# Swaps in a nanobody against agmatinase

The target was agmatinase from Streptomycetaceae, possibly a single domain of it: MAISVQVRTFTGTTETTCTHPAVAAVCSRAANEKLPLLGLIDPYDDTVFNCSQLRALIPELRALANDSAADEAEAVRGILALTAQVERQPHRYLVFNGD

The starting nanobody, numbered sequentially along its chain, was: EVQLVESGGGLVKPGGSLRLSCAASGRTFSIEIMAWFRQAPGKEREFVSAIFWDGSIYYADSVKGRFTISRDNAKNSLYLQMNSLRAEDTAVYYCAAYLSDDTKSHSGLFRYWGQGTLVTVSS

The two are predicted to dock like this:
């Protein structure tokens, strides 16, 4: 199971991708901990978060990083960089692209 | 959940005009984007125009200056005014919506689609 994280436009164009190998482990932990937003990620399909949802998503990411191995913390930093891109640009979406 | 119903398609001559409507019902206050897509026989579905909750409007290059998207929030309706129609505008036109709390997507961002309305531009 591999999950990448992307910034996409509303028409589906991918602008930036994070392919850190520990992203899948981060998502698995979020599901096991039943996090309200990150726990919704489907490892076999796309899961989309808009800019307004990032306000709740970012604290979930930071909580996972605080209790994680170094490679998972590095993956979270990669995802957070993409959240910043979504916040900086209008009409962009954070997409977890499963399998 | 949102239901979308298109209407206003028909047969029109080149150079003519047509106005499409899309009536939305259900959780309409959650809609972040409403959009028009179209699909001609044997071709992939393509983007036509979109309007965002903040009023931002986008058009595909092929329709800029000829088509106008608008919405009426009181009626929960989306419109596409199509002027200077050409044969290549012949397609089934679809209304689509993305809701601000939606975390799933198939075939791109838009989860909710209408049934489509046929526009034929022919002599």

All structures here were predicted, and the binding outcomes were computed from them rather than measured.

1. F52T/H106Y replaced the binder's Phe52, which lay in CDR2 against target Phe10 and His91, and its His106, which grazed target Asp45 from CDR3. Relative to the starting design, the variant greatly reduced predicted binding. No reliable pose emerged. Losing the ring at 52 was a plausible cause, but the swaps were not tested separately.

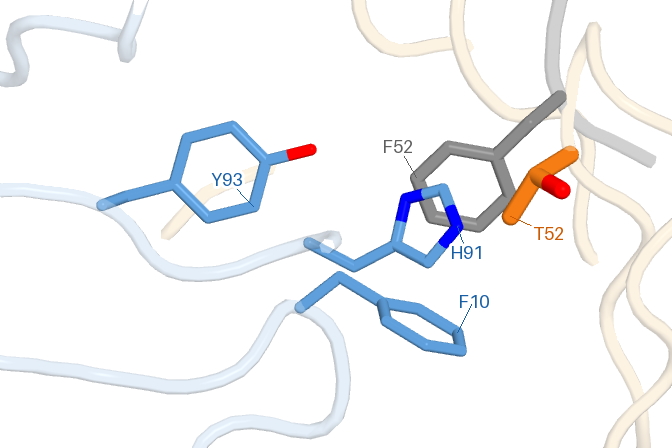
F52T, with the old side chain gray, the new one orange, and target Phe10, His91 and Tyr93 blue. In every panel, a dashed line is a polar contact in that particular model; only those that persist from model to model count as bonds in the text.

2. L109Y changed a CDR3 leucine that rested against target Phe10 and Tyr93. Predicted affinity worsened. The binder could not be placed with confidence, so I could only infer that tyrosine was too bulky beside those rings.

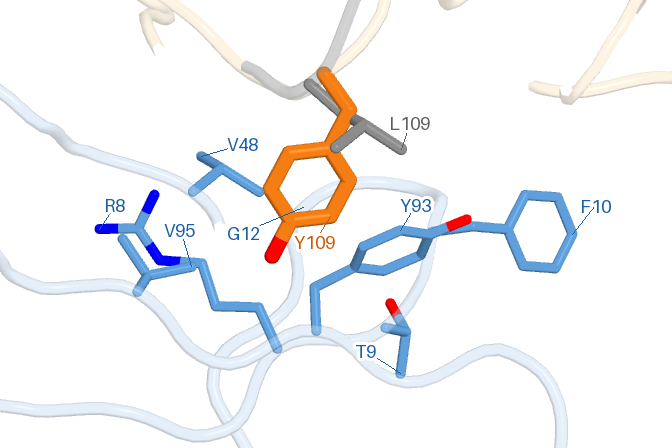
L109Y among target Arg8, Phe10, Val48 and Tyr93.

3. F110Q put an amide in place of a CDR3 ring that touched target Phe10. It probably impaired binding severely. The model settled on no clear pose, but a flexible, polar glutamine seemed a poor substitute for aromatic packing.

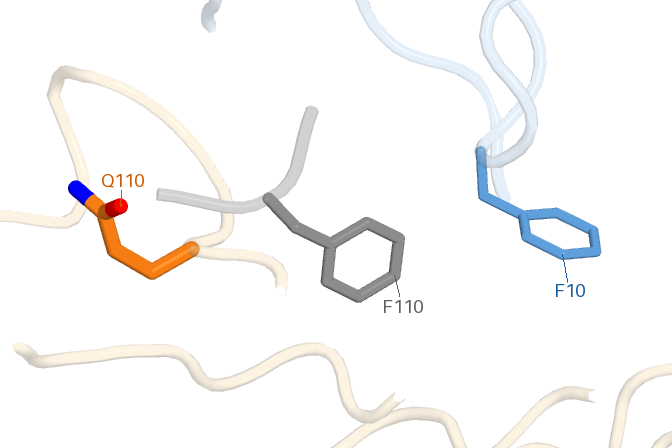
F110Q beside target Phe10.

4. Y98F removed the hydroxyl from CDR3 Tyr98, which hydrogen-bonded to target Asn50 and leaned on target Tyr93. The variant reduced modelled binding. Its geometry was uncertain, but since the ring remained, the missing hydrogen bond was the likely cost.

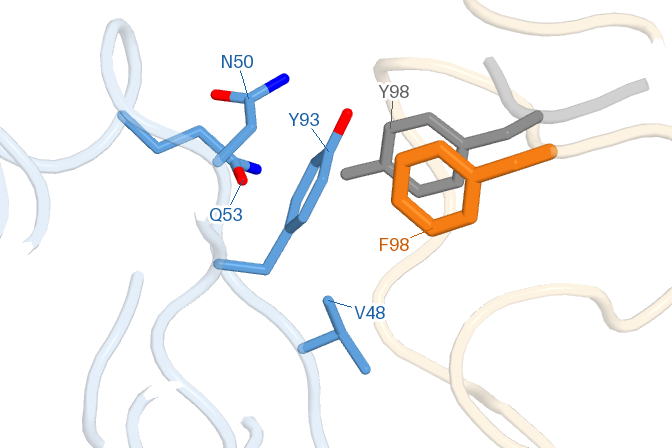
Y98F near target Val48, Asn50, Gln53 and Tyr93.

5. K104R/F110Y changed CDR3 at Lys104, salt-bridged to target Asp42, and at Phe110, against target Phe10. Predicted affinity improved, and this variant replaced the starting design as the current lead. Arg104 kept the salt bridge, while Tyr110 kept the packing and added a hydrogen bond to the Phe10 backbone. The binder's framework Phe37 also met target Thr11. Both swaps preserved existing chemistry while offering more hydrogen bonding, and either could have supplied the gain.

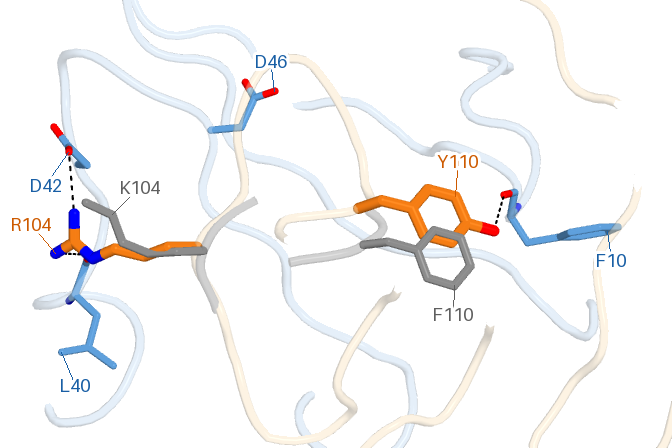
K104R/F110Y with target Phe10, Leu40, Asp42 and Asp46.

6. F52M exchanged the CDR2 ring lying on target Phe10 and His91 for a flexible hydrophobic chain. It probably impaired binding relative to the current lead. Met52 reached the same partners, so the contacts alone did not explain the loss. Perhaps a flat, rigid ring fitted them better.

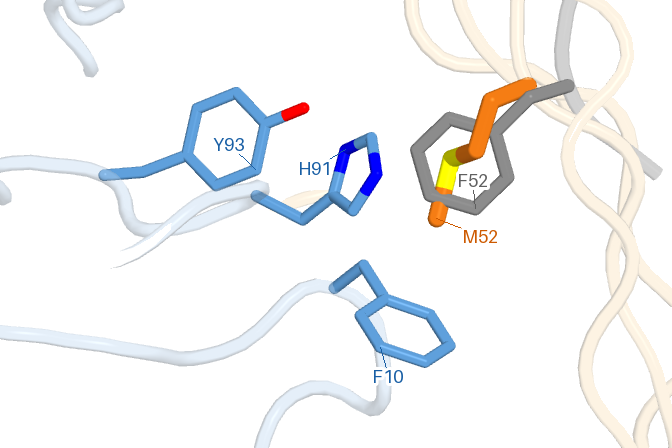
F52M beside target Phe10, His91 and Tyr93.

7. L109I moved the branch point of the CDR3 side chain touching target Phe10 and Tyr93. The variant greatly improved predicted binding and became the current lead, with K104R/F110Y retained. Ile109 kept those partners and also reached target Val48, while binder Arg104 gained packing and a hydrogen bond with target Thr47. Isoleucine apparently fitted this hydrophobic patch better than leucine, without the bulk of tyrosine.

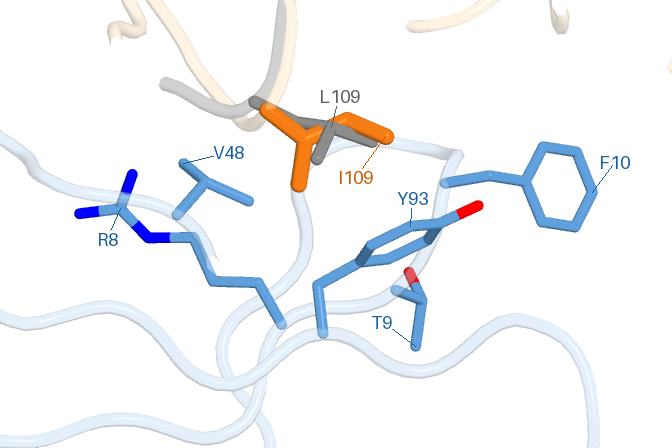
L109I among target Arg8, Phe10, Val48 and Tyr93.

8. R104L/Y110E altered the binder's Arg104, which by now paired with target Asp42 and hydrogen-bonded to target Thr47 and the Leu40 backbone, and its Tyr110, which held target Phe10. Computed affinity worsened sharply. There was no dependable pose to inspect. Leucine could not replace the polar bonds, nor glutamate the aromatic surface, so both may have contributed.

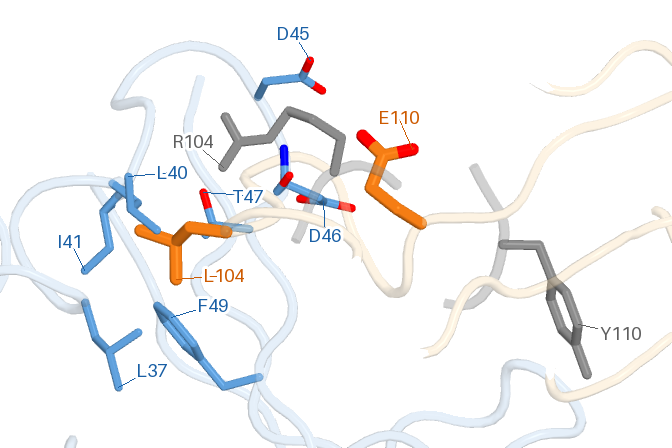
R104L/Y110E laid onto the earlier design's pose, near target Leu40, Asp45, Thr47 and Phe49.

9. R104I changed only the CDR3 arginine that engaged target Leu40, Asp42 and Thr47. It probably impaired binding. Ile104 settled against target Leu40 and Phe49, and the pose shifted. Binder Ser105 took over from Thr103 in pairing with the target's Val48 backbone, and binder His106 bonded to target Asp46 and Thr47. Meanwhile, hydrogen bonds from binder Tyr58 to target His91 and from binder Ser100 to target Asn50 disappeared. The new contacts seemingly did not make up for the lost polar network.

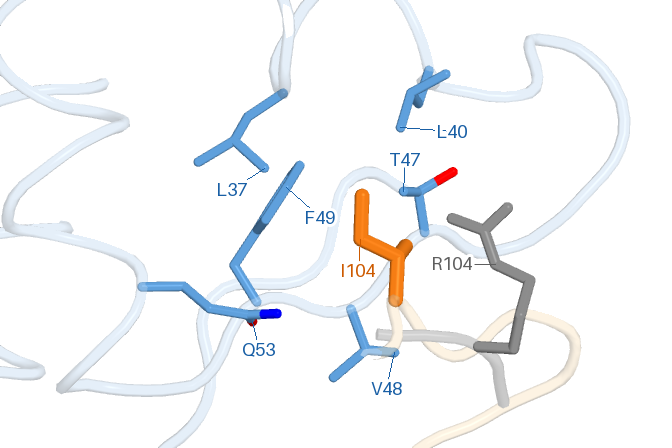
R104I, with the old binder laid onto the new pose, near target Leu40, Thr47, Val48 and Phe49.

10. F52Y added a hydroxyl to the CDR2 ring against target Phe10 and His91. Relative to the current lead, the variant greatly reduced modelled binding. Tyr52 kept the packing and even hydrogen-bonded to His91. Elsewhere, binder Ser105 gained a backbone bond with target Asp46, and binder Arg104 lost its packing against target Thr47. These changes did not explain so large a drop, though the hydroxyl may have been awkward to accommodate.

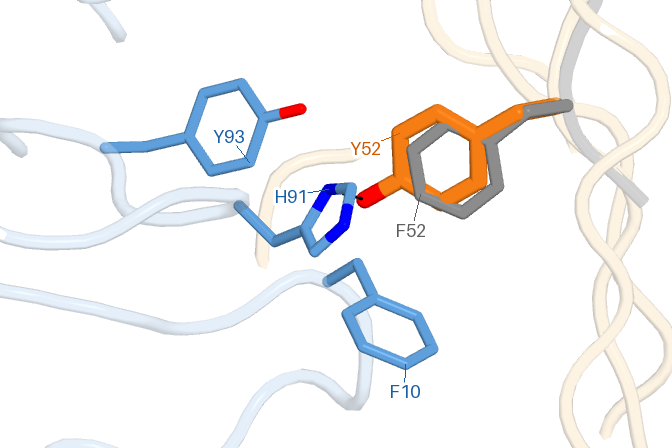
F52Y beside target Phe10, His91 and Tyr93.

11. S100T added a methyl group to CDR3 Ser100, whose backbone hydrogen-bonded to target Asn50. Predicted affinity was essentially maintained, and the swap was not carried forward. Thr100 made the same bond, presumably because a main-chain contact was little affected by so modest a side-chain change.

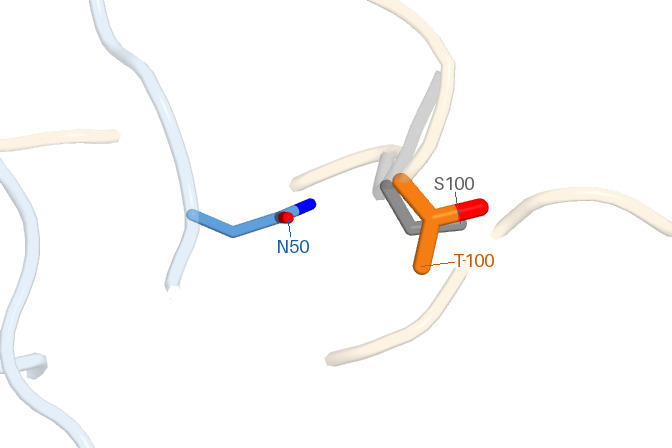
S100T beside target Asn50.

12. R104E/Y110R reversed the charge of the binder residue paired with target Asp42 and replaced the ring against target Phe10. It probably impaired binding severely, and the pose was left unresolved. Glutamate would be expected to repel Asp42, and arginine to mimic tyrosine's packing poorly, but their shares of the loss could not be separated.

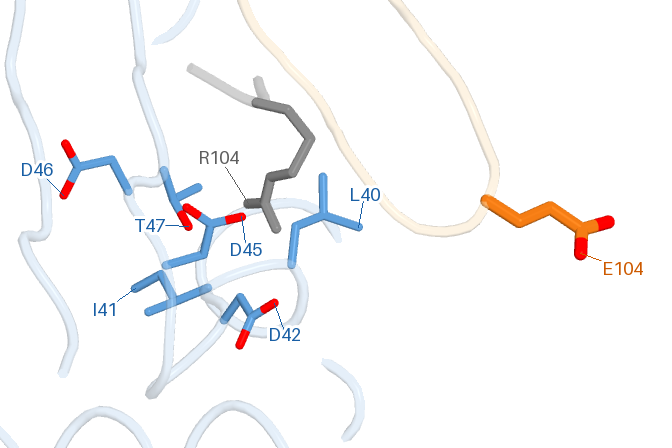
R104E laid onto the earlier design's pose, near target Leu40, Asp42, Asp45 and Thr47.

13. A50M enlarged a small CDR2 residue in contact with target Phe10. The variant cut predicted binding steeply. Met50 still touched Phe10, but the binder's Phe52 no longer did. The longer chain likely crowded its neighbour off the target ring, suggesting that alanine was useful for the room it left.

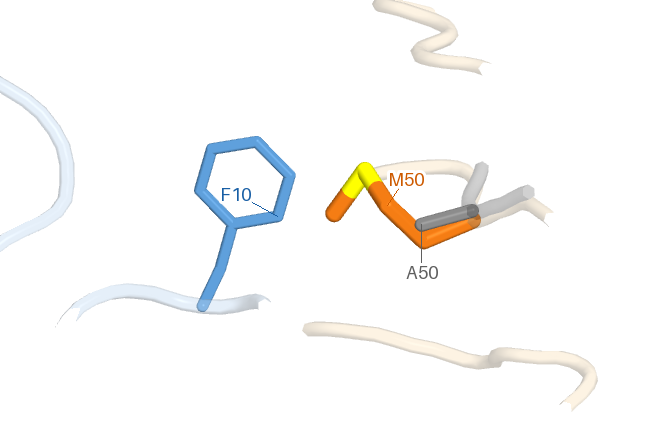
A50M beside target Phe10.

14. F52S/Y98R removed the CDR2 ring against target Phe10 and His91, together with the CDR3 tyrosine that engaged target Asn50 and Tyr93. Modelled affinity worsened greatly. Ser52 only brushed His91, while Arg98 lay along target Val48 and Tyr93 without bonding to Asn50. Binder Glu32 picked up a bond to Asn50, and the packing of binder Arg104 moved from target Thr47 to Asp42. Earlier swaps had found both 52 and 98 sensitive, so either loss could have mattered.

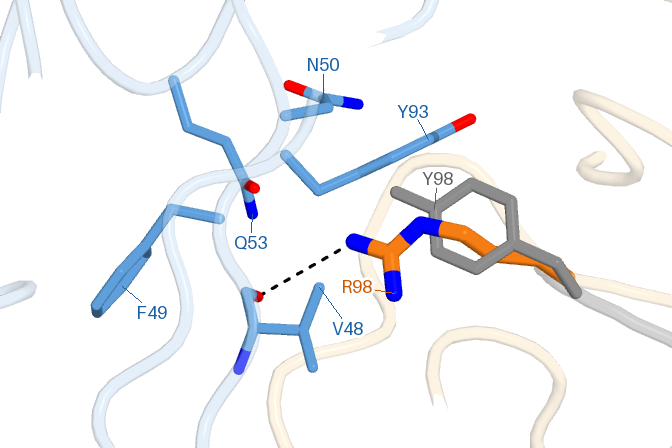
Y98R near target Val48, Asn50 and Tyr93.

15. D102K/S105E changed charges at the edge of the CDR3 contact, where Asp102 skimmed target Val48 and Ser105 lightly met target Asp45, Asp46 and Val48. It probably impaired binding severely. Lys102 remained peripheral, and Glu105 pressed against Val48. Binder Gly108 traded its backbone hydrogen bond with target Arg8 for one with Asp46, and binder Arg104 lost its bond to target Thr47. A carboxylate near the target's aspartates may have disturbed the loop, though the lysine could not be ruled out.

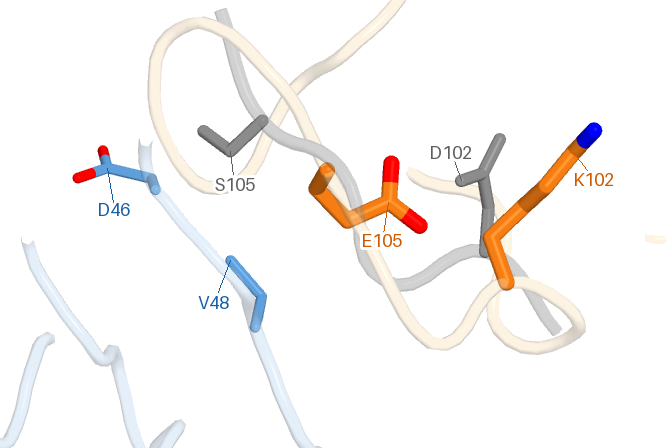
D102K/S105E near target Asp46 and Val48.

16. Y98N/I109T put smaller polar residues in place of the binder's Tyr98, which engaged target Asn50 and Tyr93, and its Ile109, which contacted target Phe10, Val48 and Tyr93. Relative to the current lead, the variant greatly reduced computed binding. Asn98 hydrogen-bonded to Tyr93, Thr109 retained only Tyr93, and the pose shifted. Fresh contacts formed with target Phe10, Val48 and Gln53, but binder Thr103 let go of target Val48 and Phe49, and binder Arg104 lost the target's Leu40 backbone. Together, the swaps likely removed too much of the packing that seated CDR3.

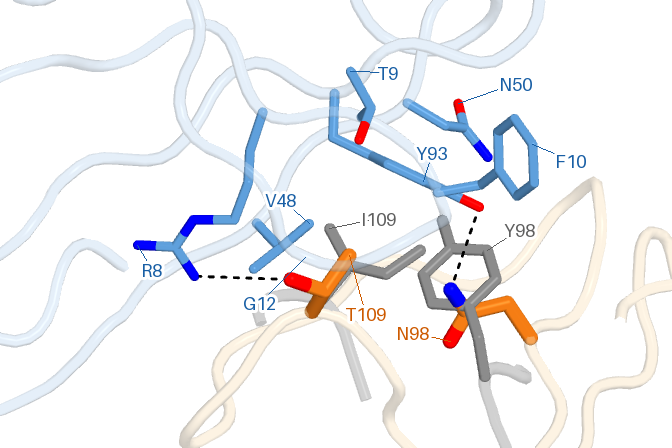
Y98N/I109T among target Phe10, Val48, Asn50 and Tyr93.

The best design overall was variant 7, carrying K104R/L109I/F110Y. It had a confidently modelled interface and was predicted to bind far better than the starting nanobody.

Its sequence was: EVQLVESGGGLVKPGGSLRLSCAASGRTFSIEIMAWFRQAPGKEREFVSAIFWDGSIYYADSVKGRFTISRDNAKNSLYLQMNSLRAEDTAVYYCAAYLSDDTRSHSGIYRYWGQGTLVTVSS

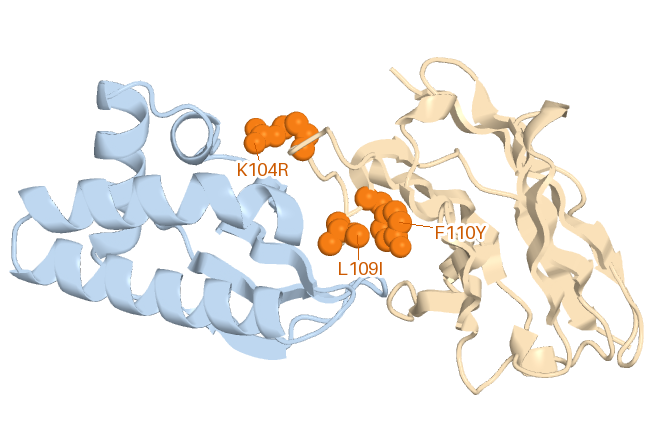
The final complex, with the target pale blue, the binder pale orange, and the K104R/L109I/F110Y side chains as orange spheres.

The predictions favored a binder that closely surrounded target Phe10. That meant a small alanine at 50, phenylalanine at 52, isoleucine at 109 reaching across to target Val48 and Tyr93, and an aromatic ring at 110, where tyrosine could also bond to the Phe10 backbone. The binder's Phe37, Phe47 and Tyr58 completed the surface around target Phe10, Thr11 and His91, although they were never varied.

Beside that packing, the predictions favored polar anchors in CDR3: tyrosine at 98 with its hydroxyl on target Asn50, and arginine at 104 facing target Asp42, Thr47 and the Leu40 backbone. Main-chain bonds from binder Ser100, Thr103 and Gly108 tied the loop to target Asn50, Val48 and Arg8, respectively, with threonine tolerated at 100. The predictions went against extra bulk at 50 or 109, every replacement tried for Phe52, and variants that gave up the hydroxyl at 98, the positive charge at 104 or the ring at 110. They also disfavored the paired charge changes at 102 and 105, even though those residues had scarcely touched the target.